Exposed aromatic and aliphatic side chains, mixed with amides and positive charges and set largely on loops, pose a chemical problem: a binder must cover the oily groups without stripping water from polar ones that it cannot partner. This site belongs to a bacterial peptidoglycan-binding protein, and the binder is a helical minibinder of 65 residues. Nothing here is measured; structures and outcomes alike are computed predictions.

Target sequence: MKKLATILTMSCICLFGSLQTHASTTHKVKTGETYYKIASTYGVSVHELMNSNGASSTLIYPGQSIKIPSTITSSEKDLVARLVEAEAKGESYAGKVAVATVILNRVDSSLFPNTITGVIYQNKQFTPVQNGKINESASADSKRAVSEALAYRGQGSGSLYFYNPDKTTNRWLRSKQVTVVIGNHVFAK

Starting binder: MTKEERKQFDVDLKYALRPVRVAVKEEGDSPEDVMEFLVEFYDLSEEQQKEFFKAAREVVREVNQ

Predicted starting complex, target first:
């Protein structure tokens, strides 16, 4: 045990780091919890959570052990939260969830890069990346909004775009199917 | 373009041509409207726009065959 820690400085560092990136968490179900509530708490998809546990129904019981899939890193969750904070400053909580949802839908679409970093740092797409606001910490509300968007990932209307119609005159964008309107922003696919 | 700008533009071009094909072929959208949006969406320089328009028109021609 002590010798293993010494050896890790020489040859085992990569193996130990690999174990950390593959670590899974087990959650003991509390009274009143659902797959959705657990998924939202951990910021994972409800679909992936149920699938990882071989669930054939939504039924779970207090005391049951639920395996939490490691499908998105905490660093990636934080990056999305910081983008949402900067991009949706002053928007409602629903607006923050909707912006996070667009990011995740783009990752899941063949029209966009297939990684969170790729989507967020896609050239010229997000002003907070260009002006450095992406480096500022996210509020608790923005972090919560990201966890909720992750819980419903792959569900919903599939919005890929959002815009303020008072500031955008592009005919193609305005012709896309509206999925939801929140405040001054139109979400579309 | 610099080497760095060329590398980034090649990536942007790859992704920009995907919605040109989908919008024209599957949705029947005006090619000009799609291309105008994508120029704005990727903030393409005048030099980059020339290359993009050439590539996008080739995609439109392929779709219309």
């Amino acid at each position: 045990m002590k010798k293993l820690a010494t050896i890790l400085t020489m040859s085992c560092i990569c193996l130990f780091g690999s174990l950390q990136t593959h670590a899974s968490t087990t959650h003991k179900v509390k009274t009143g919890e659902t797959y959705y509530k657990i998924a939202s708490t951990y910021g994972v998809s409800v679909h992936e959570l149920m699938n990882s546990n071989g669930a054939s129904s939504t039924l779970i019981y207090p005391g049951q052990s639920i395996k939490i899939p490691s499908t998105i890193t905490s660093s990636e969750k934080d990056l999305v939260a910081r983008l949402v904070e900067a991009e949706a400053k002053g928007e409602s909580y629903a607006g923050k969830v909707a912006v996070a949802t667009v990011i995740l839908n783009r990752v899941d679409s063949s029209l966009f890069p297939n990684t969170i970093t790729g989507v967020i740092y896609q050239n010229k797409q997000f002003t907070p990346v260009q002006n450095g606001k992406i480096n500022e910490s996210a509020s608790a509300d923005s972090k919560r909004a990201v966890s909720e968007a992750l819980a419903y990932r792959g569900q919903g209307s599939g919005s890929l775009y959002f815009y303020n119609p008072d500031k955008t005159t592009n005919r193609w964008l305005r012709s896309k199917q509206v999925t939801v309107v929140i405040g001054n922003h139109v979400f579309a696919k | 373009m610099t080497k760095e700008e060329r590398k980034q533009f090649d990536v942007d071009l790859k992704y920009a041509l995907r919605p040109v094909r989908v919008a024209v072929k599957e949705e029947g959208d005006s090619p000009e409207d799609v291309m105008e949006f994508l120029v704005e969406f990727y903030d393409l320089s005048e030099e980059q726009q020339k290359e993009f328009f050439k590539a996008a028109r080739e995609v439109v021609r392929e779709v219309n065959q």

Each candidate is built on, and compared with, the best design so far, called the baseline. Substitutions are always in the binder.

First comes Arg18His/Asp29Tyr, which is predicted to bind more loosely than the baseline. Neither design settles into a reliable position on the target, so contacts cannot explain the effect of these changes in helix 1 and the loop after it.

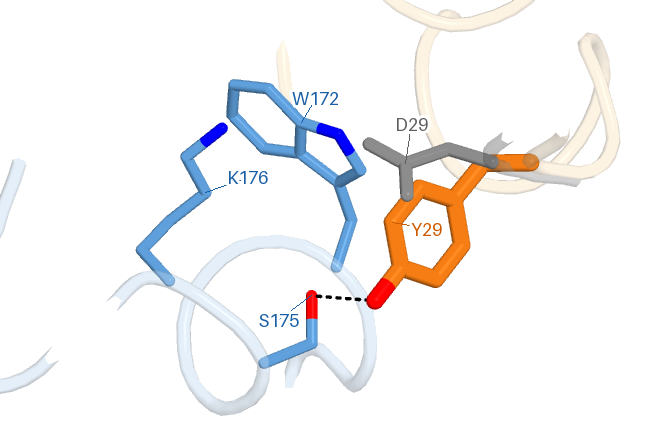
Asp29Tyr, with the old side chain in gray, the new one in orange, and target Trp172, Ser175 and Lys176 in blue. The close-ups each come from a single predicted structure, whose polar contacts are dashed; the discussion ignores those that don't recur across predictions.

Asp29Pro/Glu36Ala pushes predicted binding downward. The pair removes negative charges from the loop and helix 2, and proline restricts the backbone, but the binder's placement remains too uncertain to assign a cause.

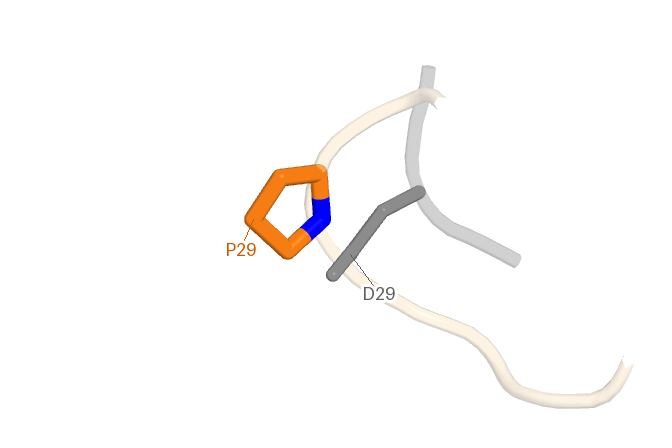
Asp29Pro, with the old binder laid onto the new pose and no target residue near enough to draw.

The Phe37Asn/Glu40Asn candidate is compared with the baseline, and its computed binding is worse. Small amides replace a ring and an acid on helix 2, again without a trustworthy complex to interpret. The starting design remains the baseline.

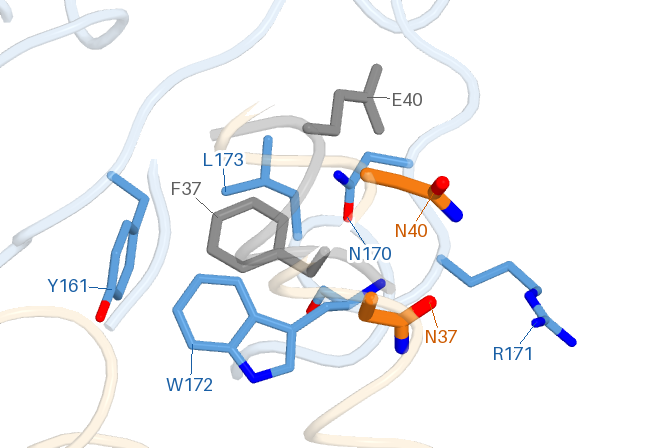
Phe37Asn/Glu40Asn with target Tyr161, Asn170, Arg171, Trp172 and Leu173.

Consider Pro19Phe: the prediction is tighter binding than the baseline. The binder now adopts a credible pose, with the new ring on helix 1 against target Tyr161 and Trp172. Aromatic packing may help, as may removing a proline, which tends to distort a helix. This candidate becomes the baseline.

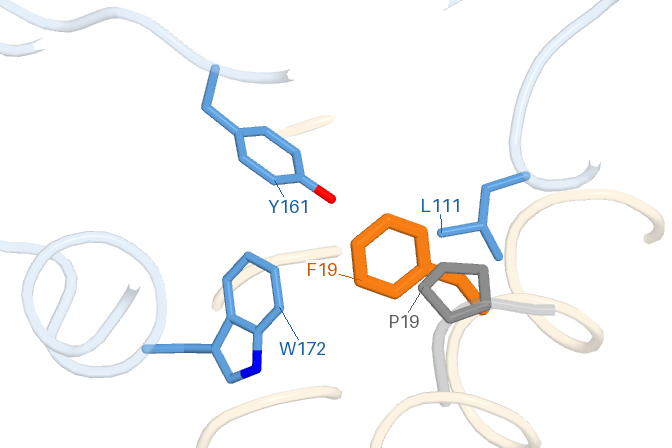
Pro19Phe with target Leu111, Tyr161 and Trp172.

Asp29Trp sends predicted binding sharply downward. In the baseline, this loop aspartate lies against target Trp172, hydrogen-bonds to it, and forms a salt bridge with target Lys176. With tryptophan there, the complex is no longer modelled reliably. A bulky, neutral ring presumably cannot stand in for the carboxylate.

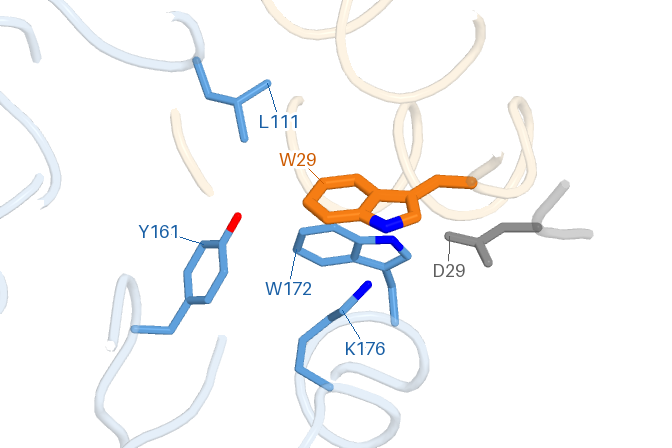
Asp29Trp with target Leu111, Tyr161, Trp172 and Lys176.

Set against the baseline, Phe37Met has worse predicted binding. From helix 2, the phenylalanine rests on target Asn170, Trp172 and Leu173. Methionine keeps the first two but misses Leu173, and binder Glu40 also loses its packing against Asn170. A flexible chain seems to fill this space less well than a flat ring.

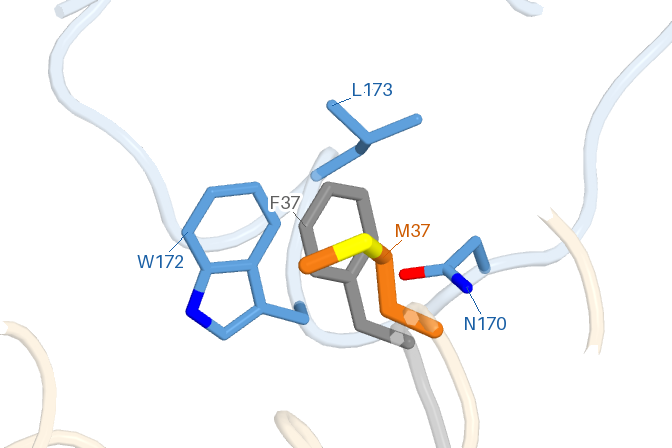
Phe37Met with target Asn170, Trp172 and Leu173.

Take Arg18Met, which is expected to bind more loosely than the baseline. The arginine on helix 1 hydrogen-bonds to the backbone of target Ser110, whereas methionine only grazes Ser110 and neighbouring Leu111. Binder Glu40 again loses its packing on target Asn170. The likely cost is giving up a hydrogen bond for almost no packing.

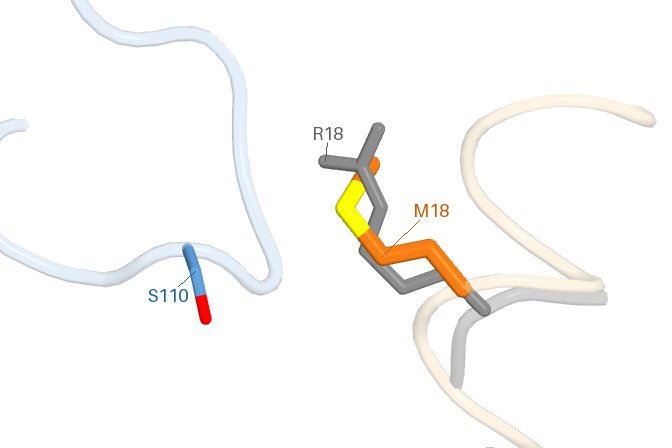
Arg18Met with target Ser110.

Phe41His moves computed binding downward. The phenylalanine on helix 2 sits against target Phe112 and Gln125, with a hydrogen bond from its backbone to Gln125. Histidine still touches and hydrogen-bonds to Gln125 but loses Phe112, while binder Phe37 loses target Leu173. The smaller, more polar ring appears to be a poorer partner for an aromatic neighbour.

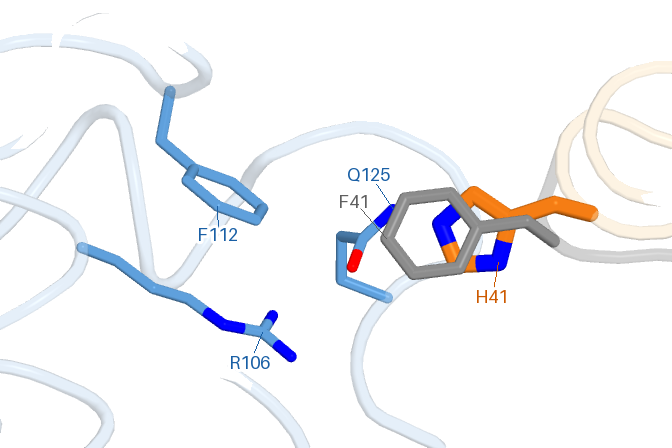
Phe41His with target Arg106, Phe112 and Gln125.

The Phe19Met/Asp33Leu candidate is weighed against the baseline, and its predicted binding is far better. Binder position 19 keeps target Trp172 and exchanges Tyr161 for Leu111 and Phe112. On helix 2, position 33 also keeps Trp172, while its salt bridge with target Arg171 gives way to packing against that residue. Binder Glu40 loses its packing on target Asn170. Broader nonpolar coverage could explain the gain, but neither substitution can be credited alone. Both enter the baseline.

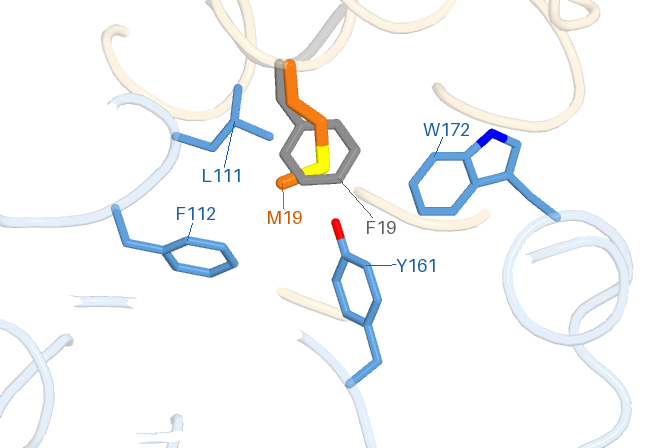
Phe19Met with target Leu111, Phe112, Tyr161 and Trp172.

For Phe37Val, the prediction is looser binding than the baseline. The ring now spans target Tyr161, Asn170, Trp172 and Leu173, but valine reaches only Arg171 and Trp172. Elsewhere, binder Leu38 gains packing on Trp172, and binder Glu40 gains a salt bridge to Arg171 and a hydrogen bond to its backbone. Binder Asp29, however, loses its contacts with target Trp172 and Lys176. The smaller side chain seems to let the interface shift, and the new contacts apparently do not repay the losses.

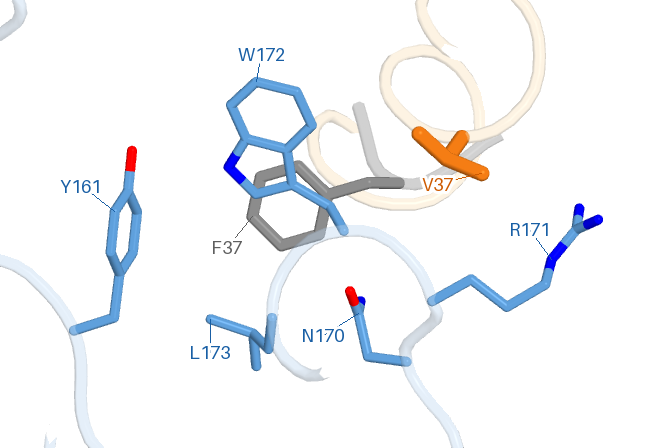
Phe37Val with target Tyr161, Asn170, Arg171, Trp172 and Leu173.

Val34Phe drives modelled binding steeply downward. The valine on helix 2 nestles against target Trp172, and with phenylalanine no dependable pose emerges. There is probably too little room for a ring here.

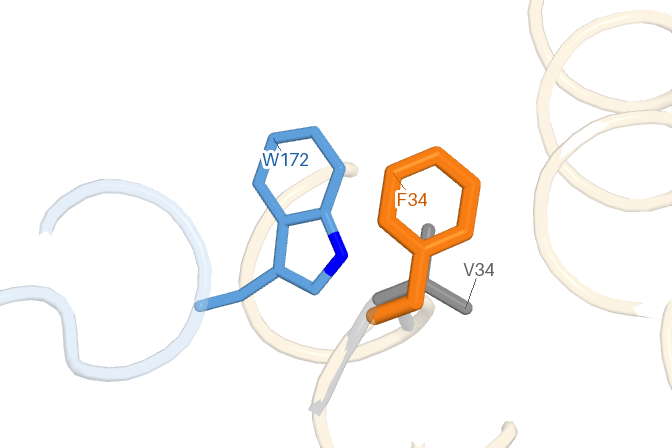
Val34Phe with target Trp172.

Compared with the baseline, Arg18Gln/Glu27Arg has far worse computed binding. Binder Arg18 hydrogen-bonds to the backbone of target Ser110 and leans on Leu111, while glutamine scarcely reaches either. Further along helix 1, the Glu27 salt bridge with target Lys176 is replaced by two positive charges close together. Both changes look costly, though their shares cannot be separated.

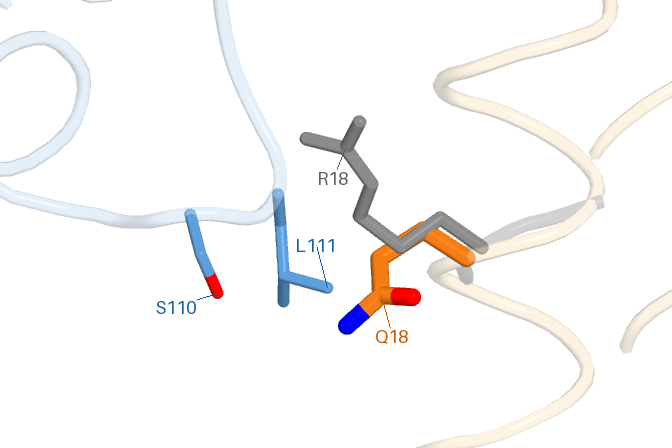
Arg18Gln with target Ser110 and Leu111.

Now consider Asp12Asn, which is predicted to bind more tightly than the baseline. The aspartate on helix 1 hydrogen-bonds to target Asn123, whereas asparagine merely brushes Gln122 and Asn123. The hydrogen bond from the backbone of binder Phe41 to target Gln125 also disappears. These contacts do not explain the gain, although a neutral amide may be cheaper to shield from water than a charge. The substitution joins the baseline.

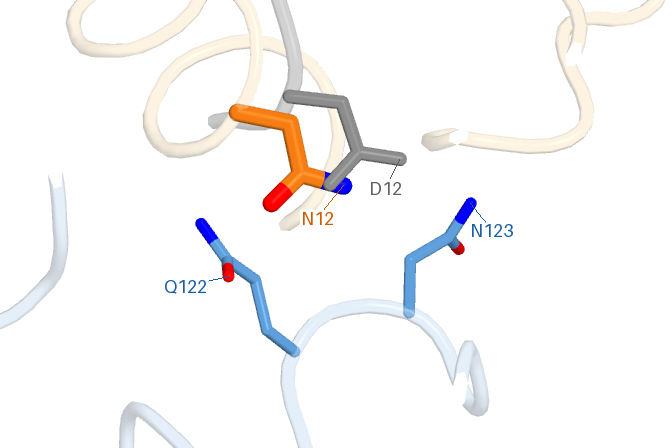
Asp12Asn with target Gln122 and Asn123.

Asp29Phe lowers predicted binding. The ring lies against target Trp172 and Lys176, but the aspartate's hydrogen bond and salt bridge are gone. Every replacement tried at this loop position removes the carboxylate and, alone or paired, fares worse, suggesting that packing cannot make up for those polar contacts.

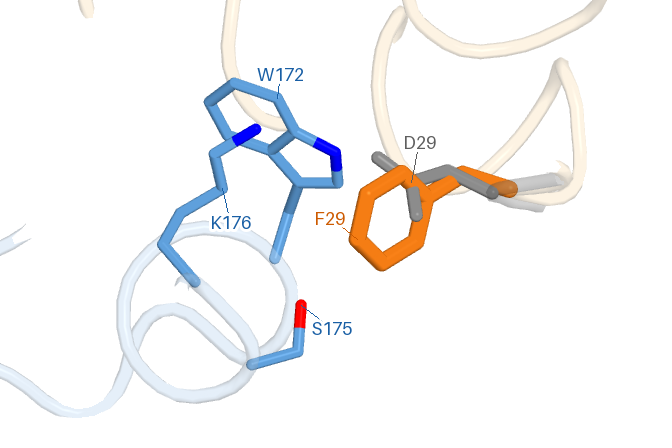
Asp29Phe with target Trp172, Ser175 and Lys176.

The Glu36Gln candidate is set beside the baseline, and its predicted binding is about equivalent. The glutamate on helix 2 forms a salt bridge with target Arg171, while glutamine only skims target Asn170. That bridge seems to add little, perhaps because water competes for both charges. The baseline keeps Glu36.

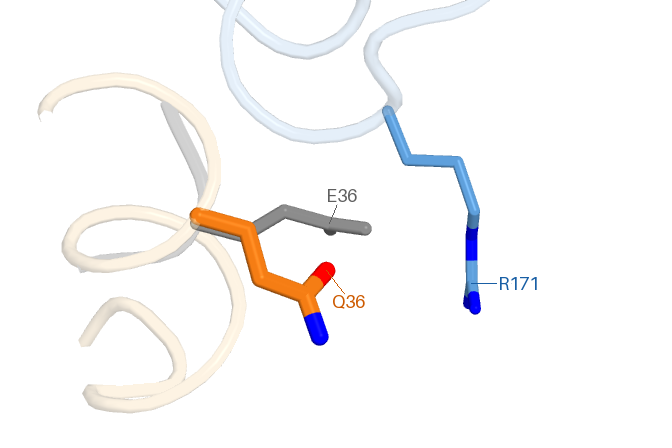
Glu36Gln with target Arg171.

The best design overall is Asp12Asn/Pro19Met/Asp33Leu. It has a confidently modelled interface and is predicted to bind far better than the start.

Final binder: MTKEERKQFDVNLKYALRMVRVAVKEEGDSPELVMEFLVEFYDLSEEQQKEFFKAAREVVREVNQ

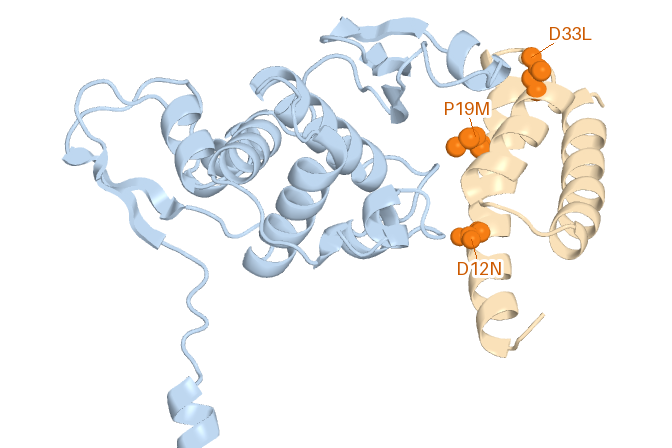
The whole final complex, with the target in pale blue, the binder in pale orange, and side chains that differ from the start as orange spheres.

The predictions favor a binder that surrounds target Trp172 with well-fitted nonpolar side chains: methionine at 19 together with leucine at 33, a compact valine at 34, and a phenylalanine at 37 that also reaches target Tyr161 and Leu173. Binder Tyr15, Met19, Val22 and Phe41 extend this cover across target Leu111 and Phe112, and binder Tyr42 hydrogen-bonds to target Gln122 and Asn123, although positions 15, 22 and 42 are untested.

Around that core, they favor arginine at binder position 18 for the backbone of target Ser110, and acids at 29 and probably 27 facing target Lys176. Position 12 does better as a neutral amide, while 36 accepts glutamate or glutamine. They disfavor smaller or more polar replacements for the rings at 37 and 41, a bulky ring at 34, aromatics at 29 and, on the evidence of a paired substitution, positive charge beside target Lys176.